Side-chain substitutions in a nanobody directed against a bacterial cytotoxin

The starting design was a nanobody (VHH) modelled against a bacterial cytotoxin, with its three complementarity-determining regions (CDRs) lying across a short strand and the neighbouring helices of the target. All structures and binding effects described here were predicted by computation, and none was measured.

Target sequence: MASKDRIRRKLRVPEEVVALIRGCHPQLKRKIKAGLRHILTEPESGKSLKDELEGIKSYRISRFRIIYRISSKQIIDVVAVGPRKTIYEETYRIIKKESNP

Starting nanobody: QVQLQESGGGLVMTGGSLRLSCAVSGRTSDFYAMAWFRQAPGKEREFVSGMYLFLEYTYSADSVKDRFTISRDKTKNTVYLQMNSLKPEDTAVYYCAAVRIGLGGGGARPEDFDYWGQGTQVTVSS

Backbone model:
């Protein structure tokens, strides 16, 4: 199936997340970049999170996760990238910091 | 201070090819996205082709996607627009545009980009 109606979405990646990805082992870095491309073209592909993280999605890359939200039909915000073991706790801290300025 | 400098414009016959270059100078290496726009006389500036530099992901307007290709040379800090099978309706001033990491996510509208070159004229004669 050809992708005829490409929605021109903005993918916003925080500077600290870009830096983290740049420092990854080359094989992991390539997989994370491919995941970001997939999210940009098919934003609904990640798993929807529950409870305190409702409204946020998780895209799996081996033992790593890309945490993002669809902020509008045209804007995708990456929240965090990191190992499965720690990423949901880190995401929770980020979300709580956003709500308690 | 960041500057974008386009080059490679000129006069070309219908069916011909041109390659535009956009060199980045100054203190920034943290552009997130770069794009080419064009503006014909009496028309609004329109999106041509763009790239998320970090992702190496390219996207183009439907009207040019089969004829124009955006690319990057990391070693020269330069972005290119290869234009093939040129038509008179491609006549325009072509602008290079960029946006930094943290200021936005790119896209296809002029307001999605904060830095602009002065433009280079492309004229396609019939």
């Amino acid at each position: 199936m050809a992708s005829k109606d490409r929605i021109r979405r903005k993918l916003r990646v925080p500077e600290e997340v870009v830096a983290l990805i740049r420092g990854c082992h080359p094989q992991l870095k390539r997989k994370i970049k491919a995941g970001l491309r997939h999210i940009l073209t098919e934003p609904e592909s990640g798993k929807s999170l529950k409870d305190e993280l409702e409204g946020i999605k998780s895209y799996r890359i081996s033992r790593f996760r890309i945490i993002y939200r669809i902020s509008s039909k045209q804007i995708i915000d990456v929240v965090a990238v990191g190992p499965r073991k720690t990423i949901y706790e880190e995401t929770y801290r980020i979300i709580k910091k956003e709500s308690n300025p | 201070q960041v500057q974008l400098q386009e080059s490679g414009g000129g006069l070309v016959m219908t069916g011909g090819s041109l390659r535009l270059s956009c060199a980045v100078s100054g203190r920034t290496s943290d552009f997130y996205a770069m794009a080419w726009f064009r503006q014909a006389p009496g028309k609004e500036r329109e999106f041509v082709s763009g790239m998320y530099l970090f992702l190496e992901y390219t996207y183009s307007a439907d009207s040019v996607k089969d004829r124009f290709t955006i690319s990057r040379d990391k070693t020269k800090n330069t972005v290119y627009l290869q234009m093939n099978s040129l038509k008179p309706e491609d006549t325009a001033v072509y602008y290079c545009a960029a946006v930094r990491i943290g200021l936005g996510g790119g896209g296809a509208r002029p307001e999605d980009f904060d830095y602009w070159g002065q433009g280079t004229q492309v004229t396609v004669s019939s």

Residues are numbered sequentially along each chain, not by an antibody convention. In CDR2, Phe54 lay against Val18, Ile21 and Lys33 of the target helices, Leu55 against Leu36, Tyr52 against Leu40, and Tyr57 across Arg37, Leu40 and Thr41. In CDR1, Asp30 formed a salt bridge with target Arg22, and Tyr32 met Leu11 and Val13. CDR3 placed Ile101 on target Glu15 and Val18, and both Asp112 and Arg109 near Lys10. Target Arg8 rested against the nanobody's Phe47 and Ala108. This design served as the parent sequence until a variant improved on it.

Phe54Leu made predicted binding much weaker. The CDR2 phenylalanine had contacted target Val18, Ile21 and Lys33, with a hydrogen bond from its backbone to Lys33. Leucine is also hydrophobic but offers less surface, which may have mattered in this sequence, although the variant could not be placed reliably enough to tell.

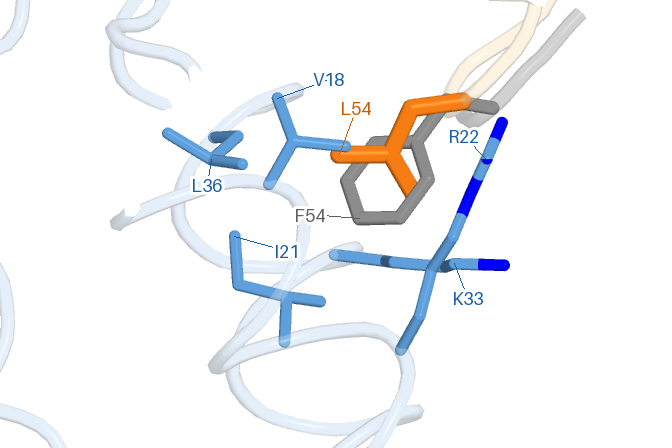
Phe54Leu beside target Val18, Ile21, Arg22, Lys33 and Leu36, with the old side chain in gray, the new one in orange and target residues in blue. Each close-up shows one of several predicted models, with close polar atoms joined by dashes; the text goes by what most predictions agree on, which may be fewer bonds.

The Tyr59Ser variant came out far behind in the prediction. Tyr59, in CDR2, had only grazed target Arg8, yet serine left the complex without a dependable arrangement. So slight a contact did not explain so large a loss.

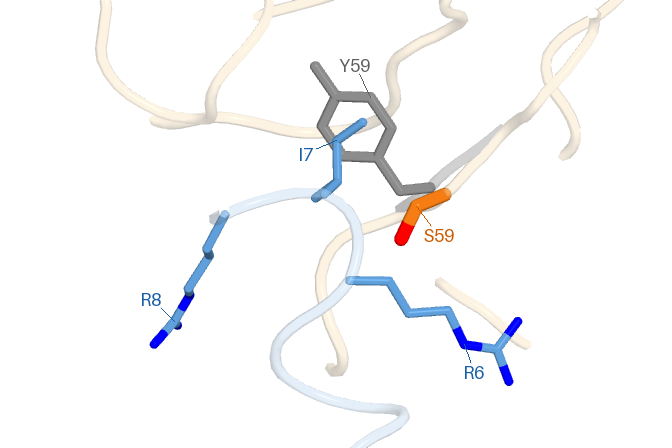
Tyr59Ser with target Arg6, Ile7 and Arg8.

With Asp112Asn, predicted binding was much weaker. The CDR3 aspartate had formed a salt bridge with target Lys10, and the variant's position on the target was uncertain. Asparagine keeps the approximate shape but removes the charge, suggesting that the charge mattered, perhaps especially with the nanobody's positive Arg109 near the same lysine.

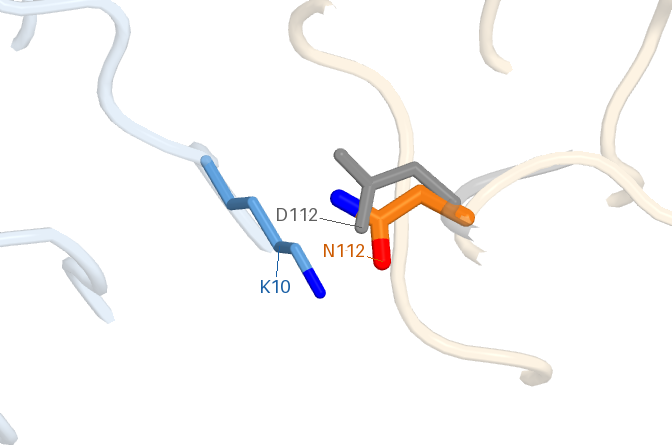
Asp112Asn laid onto the parent pose beside target Lys10.

Gly105Glu fell far behind the parent sequence in the prediction. This CDR3 glycine had brushed target Lys10, Leu11 and Arg12. An acid might seem suited to such basic neighbours, but no reliable complex emerged, possibly because the loop needed glycine's small size or backbone freedom.

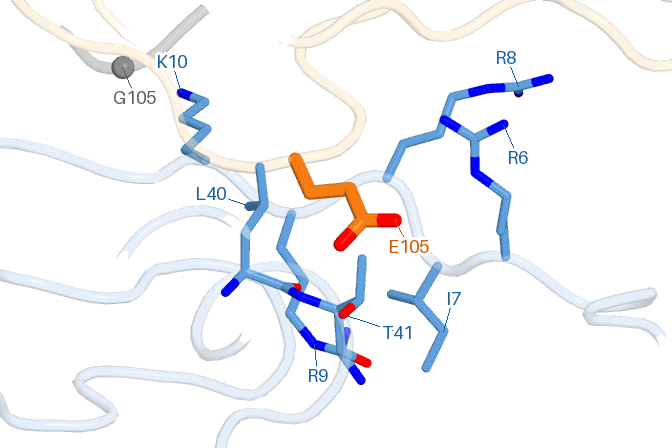
Gly105Glu superimposed on the parent pose, with target Arg6 to Lys10, Leu40 and Thr41.

Tyr32Glu left predicted binding essentially unchanged and was not retained. The CDR1 tyrosine had rested on target Leu11 and Val13 and hydrogen-bonded to the Leu11 backbone, whereas glutamate only skimmed that stretch. The nanobody's Tyr52 gained contact with Leu11, which may have compensated.

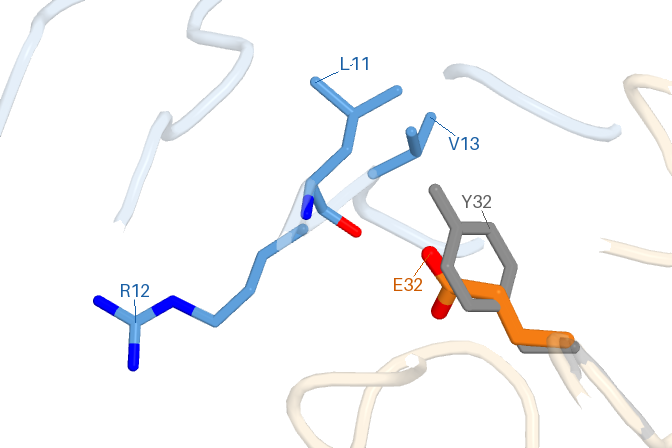
Tyr32Glu with target Leu11, Arg12 and Val13.

Predicted binding was far weaker for Leu55Glu. The CDR2 leucine had lain against target Leu36, its backbone hydrogen-bonded to Arg37, while the variant had no well-defined placement. The cost of stripping water from a carboxylate beside a hydrophobic residue offered a plausible reason.

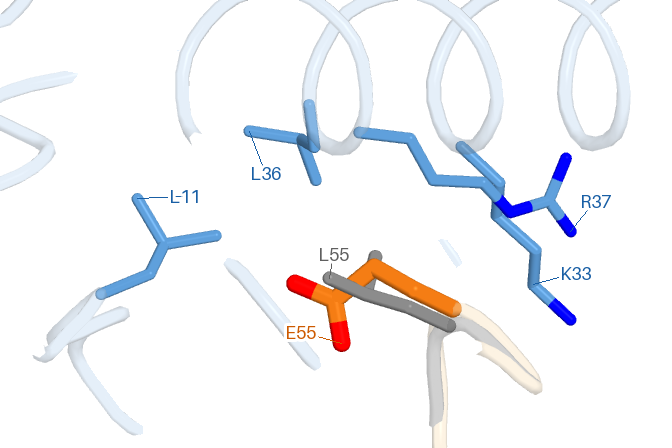
Leu55Glu laid onto the parent pose, with target Leu11, Lys33, Leu36 and Arg37.

Tyr59Phe came out far behind in the prediction. Only the hydroxyl was removed, but the nanobody could no longer be positioned with confidence. This suggested a role for that group which the tyrosine's marginal contact with target Arg8 did not reveal.

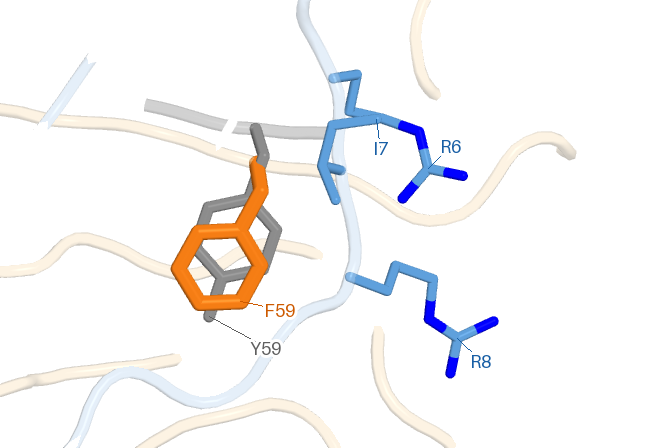
Tyr59Phe near target Arg6, Ile7 and Arg8.

Phe54Trp was about level with the parent sequence in the prediction and was not carried forward. Tryptophan kept the contact with target Ile21 and the backbone hydrogen bond to Lys33, but exchanged packing against Val18 and Lys33 for Leu36. Elsewhere in the nanobody, Tyr52 and Tyr59 gained packing against target Leu11 and Arg8, respectively, while Tyr32 lost its packing against Leu11 and Val13, and Ile101 left Glu15. Gains and losses apparently balanced.

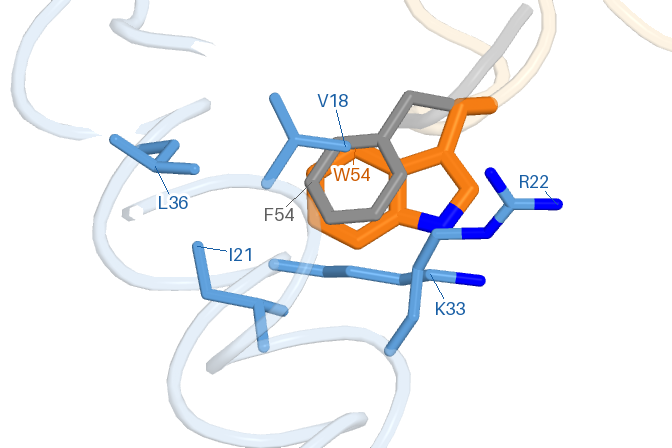
Phe54Trp among target Val18, Ile21, Arg22, Lys33 and Leu36.

Tyr57Leu greatly weakened predicted binding. The CDR2 ring had spanned Arg37, Leu40 and Thr41 along a target helix. A shorter, branched side chain probably could not cover that surface, though the variant's model was too uncertain to show this.

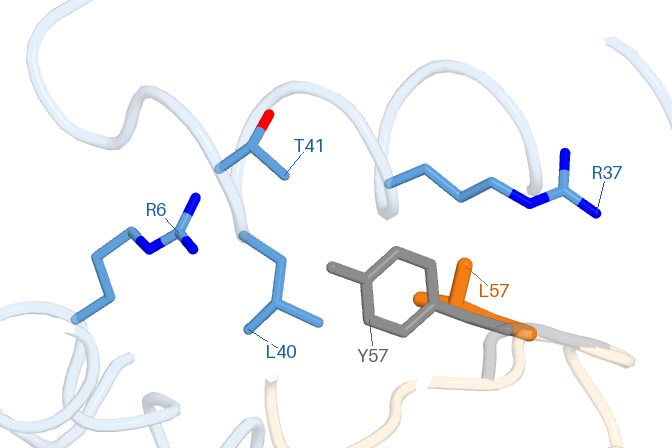
Tyr57Leu with target Arg6, Arg37, Leu40 and Thr41.

Tyr32His made little difference to predicted binding, so the parent sequence stood. Histidine preserved the hydrogen bond to the target Leu11 backbone but not tyrosine's packing. The nanobody gained a hydrogen bond from its Ser29 backbone to target Arg22, along with Tyr52 and Tyr59 contacts to Leu11 and Arg8, while Phe54 lost target Val18 and Tyr57 lost Thr41. As with glutamate, the tyrosine appeared dispensable.

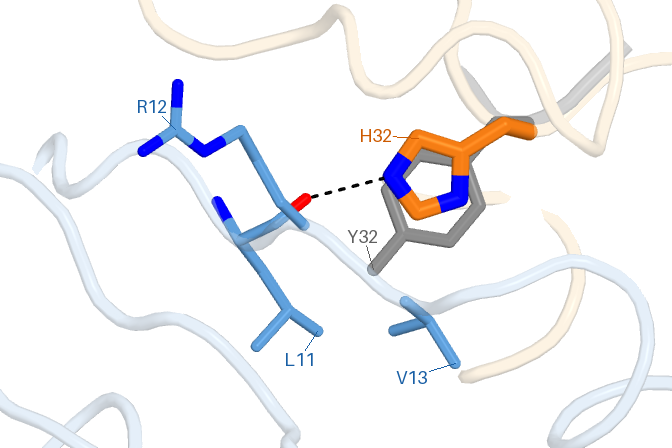
Tyr32His beside target Leu11, Arg12 and Val13.

The prediction put Tyr52His far behind. Tyr52 had bridged separate parts of the target, hydrogen-bonding to the Arg9 backbone while touching Leu40. The variant gave no trustworthy arrangement, perhaps because the shorter, more polar histidine could not serve both roles.

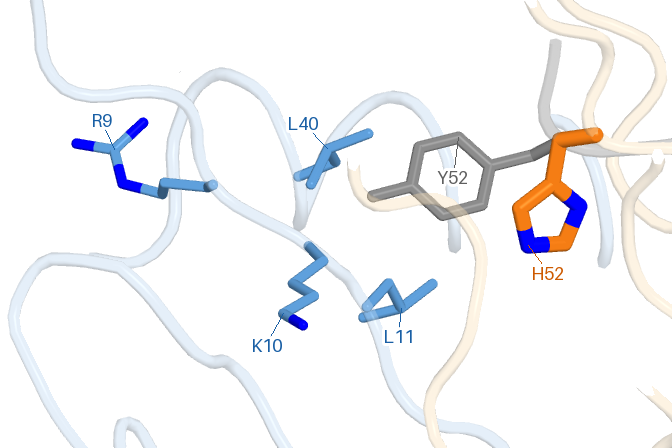
Tyr52His with target Arg9, Lys10, Leu11 and Leu40.

Gly106Phe gave much weaker predicted binding. The CDR3 glycine had made only glancing contact with target Lys10, and the variant's placement was unresolved. A bulky ring may have crowded the site or reshaped this glycine-rich loop.

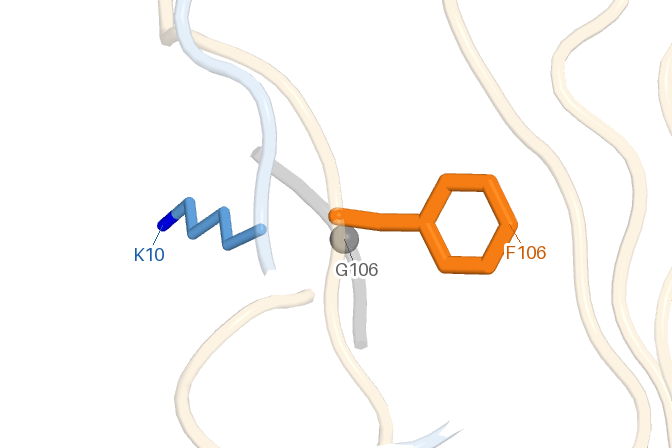
Gly106Phe beside target Lys10.

For Tyr59Trp, predicted binding was far weaker. A larger ring might have extended the light contact with target Arg8, but no dependable complex resulted. Serine, phenylalanine and tryptophan had thus all fared poorly, suggesting that tyrosine's ring and hydroxyl were needed together.

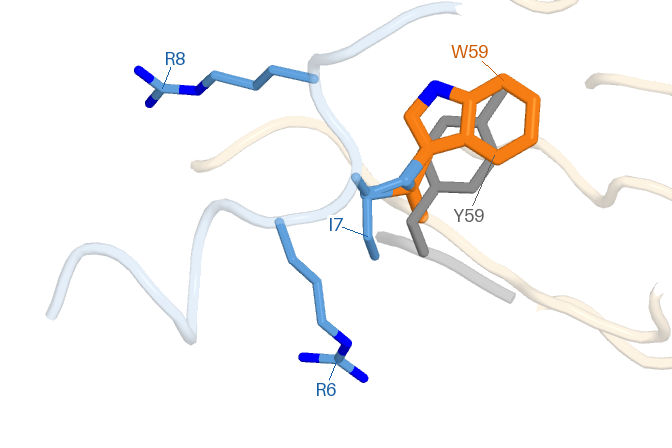
Tyr59Trp with target Arg6, Ile7 and Arg8.

Tyr57Arg came out far behind the parent sequence in the prediction. It removed the ring covering target Arg37, Leu40 and Thr41 and introduced a positive charge where Arg37 lay close. Lost packing and repulsion were both plausible causes, but the variant's contacts could not be established.

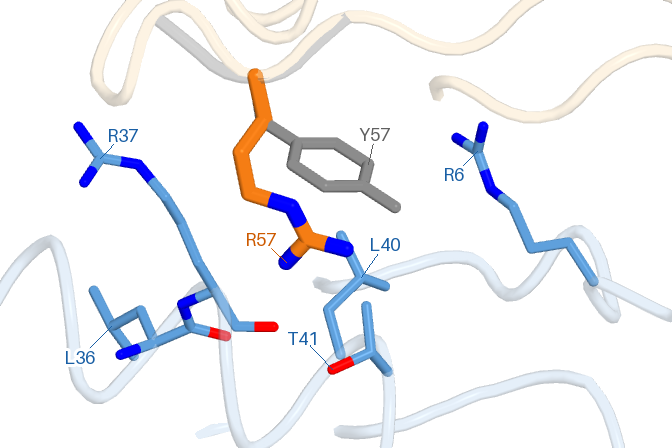
Tyr57Arg superimposed on the parent pose, with target Arg6, Leu36, Arg37, Leu40 and Thr41.

Phe31Asn made predicted binding stronger, and this variant became the parent sequence. The CDR1 phenylalanine had made no consistent target contact, whereas asparagine hydrogen-bonded to target Glu15 and Arg22. An amide can both donate and accept hydrogen bonds, which suits such oppositely charged neighbours. The nanobody also gained a salt bridge from Asp62 to target Arg6 and packing from Tyr52 and Tyr59 to Leu11 and Arg8, while Tyr32 lost its hold on Leu11 and Val13. The benefit may therefore have reflected this wider adjustment as well as the new local bonds.

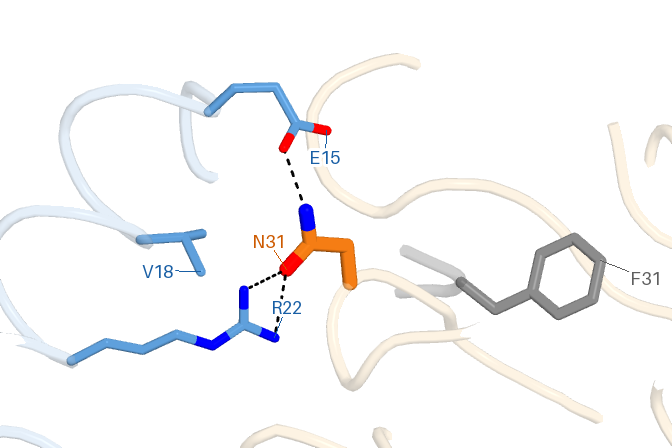
Phe31Asn with target Glu15, Val18 and Arg22, the previous nanobody laid onto the new pose.

Tyr57Leu, now made in the parent sequence carrying Asn31, weakened predicted binding and was not kept. Leucine still reached target Arg37 but not Leu40 or Thr41, consistent with a need for the broader ring. The nanobody's Tyr59 packing and Ser60 backbone hydrogen bond to target Arg8 were also lost, and a new contact between Phe54 and target Arg22 evidently did not compensate.

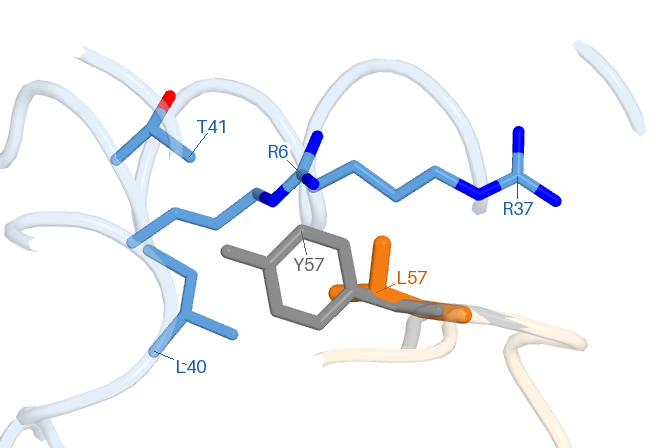
Tyr57Leu beside target Arg6, Arg37, Leu40 and Thr41.

Gly106His fell far behind in the prediction. Glycine had lightly touched target Lys10, while the histidine variant could not be placed reliably. Since polar and nonpolar rings had both been unfavourable here, bulk or lost flexibility seemed a likelier cause than polarity.

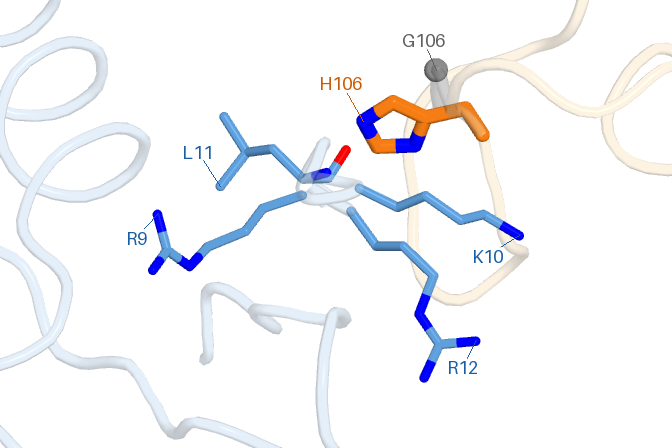
Gly106His laid onto the parent pose, with target Arg9, Lys10, Leu11 and Arg12.

Phe54Leu, now made alongside Asn31, gave much stronger predicted binding and was retained. Leucine kept the hydrophobic contacts with target Val18 and Ile21 and the backbone hydrogen bond to Lys33, but no longer packed against that lysine. The nanobody's Ile101 gained contact with Val18, while its Lys74 approached the like-charged Lys33. Hydrogen bonds from Asn31 to target Glu15 and from Tyr52 to the Arg9 backbone disappeared, as did the salt bridge from Asp62 to Arg6. Aliphatic packing around Val18 may have helped, but these mixed changes did not explain the size of the gain. Because the same substitution had been strongly unfavourable alongside Phe31, its predicted effect depended on position 31.

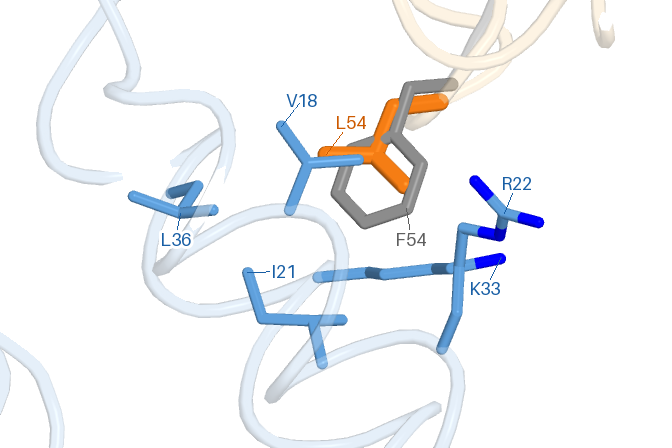
Phe54Leu with target Val18, Ile21, Arg22, Lys33 and Leu36.

The best design overall was Phe31Asn/Phe54Leu, which came out far ahead of the starting nanobody in the prediction and had a confidently modelled interface.

Final nanobody: QVQLQESGGGLVMTGGSLRLSCAVSGRTSDNYAMAWFRQAPGKEREFVSGMYLLLEYTYSADSVKDRFTISRDKTKNTVYLQMNSLKPEDTAVYYCAAVRIGLGGGGARPEDFDYWGQGTQVTVSS

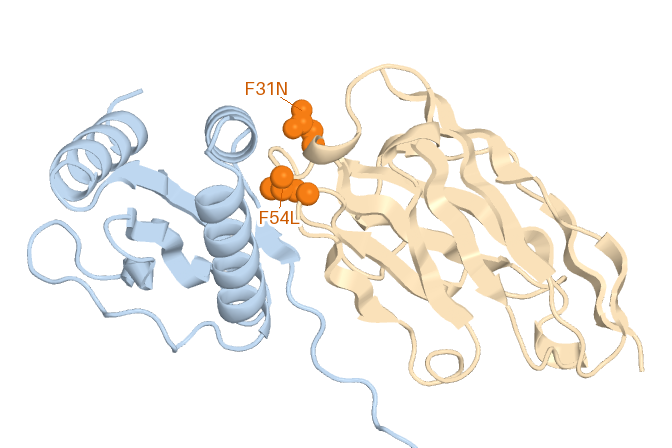
The whole final complex, with the target in pale blue, the nanobody in pale orange and the side chains introduced by Phe31Asn/Phe54Leu as orange spheres.

In this model, CDR2 carried the hydrophobic core of the interface. Tyr52 lay against target Leu11 and Leu40 and hydrogen-bonded to the Leu11 backbone, Leu54 covered Val18 and Ile21, Leu55 met Lys33, Leu36 and Arg37, and Tyr57 spanned Arg37, Leu40 and Thr41. Tyr59, Ser60 and Ala108 engaged target Arg8. CDR3 added main-chain hydrogen bonds from Ile101 and Gly102 to the target Val13 backbone, with salt bridges from Arg100 to Glu15 and from Asp112 to Lys10.

Against this target, the predictions favoured tyrosines at nanobody positions 52, 57 and 59, a hydrophobic residue at 55, an acid at 112 and glycines at 105 and 106. They preferred a small amide at 31, and leucine at 54 only in its company, while position 32 tolerated both replacements tried. They argued against charge at 55 or 57, smaller side chains at 52 or 57, any of the tested changes at 59, neutralising Asp112, and adding bulk to the glycine stretch of CDR3.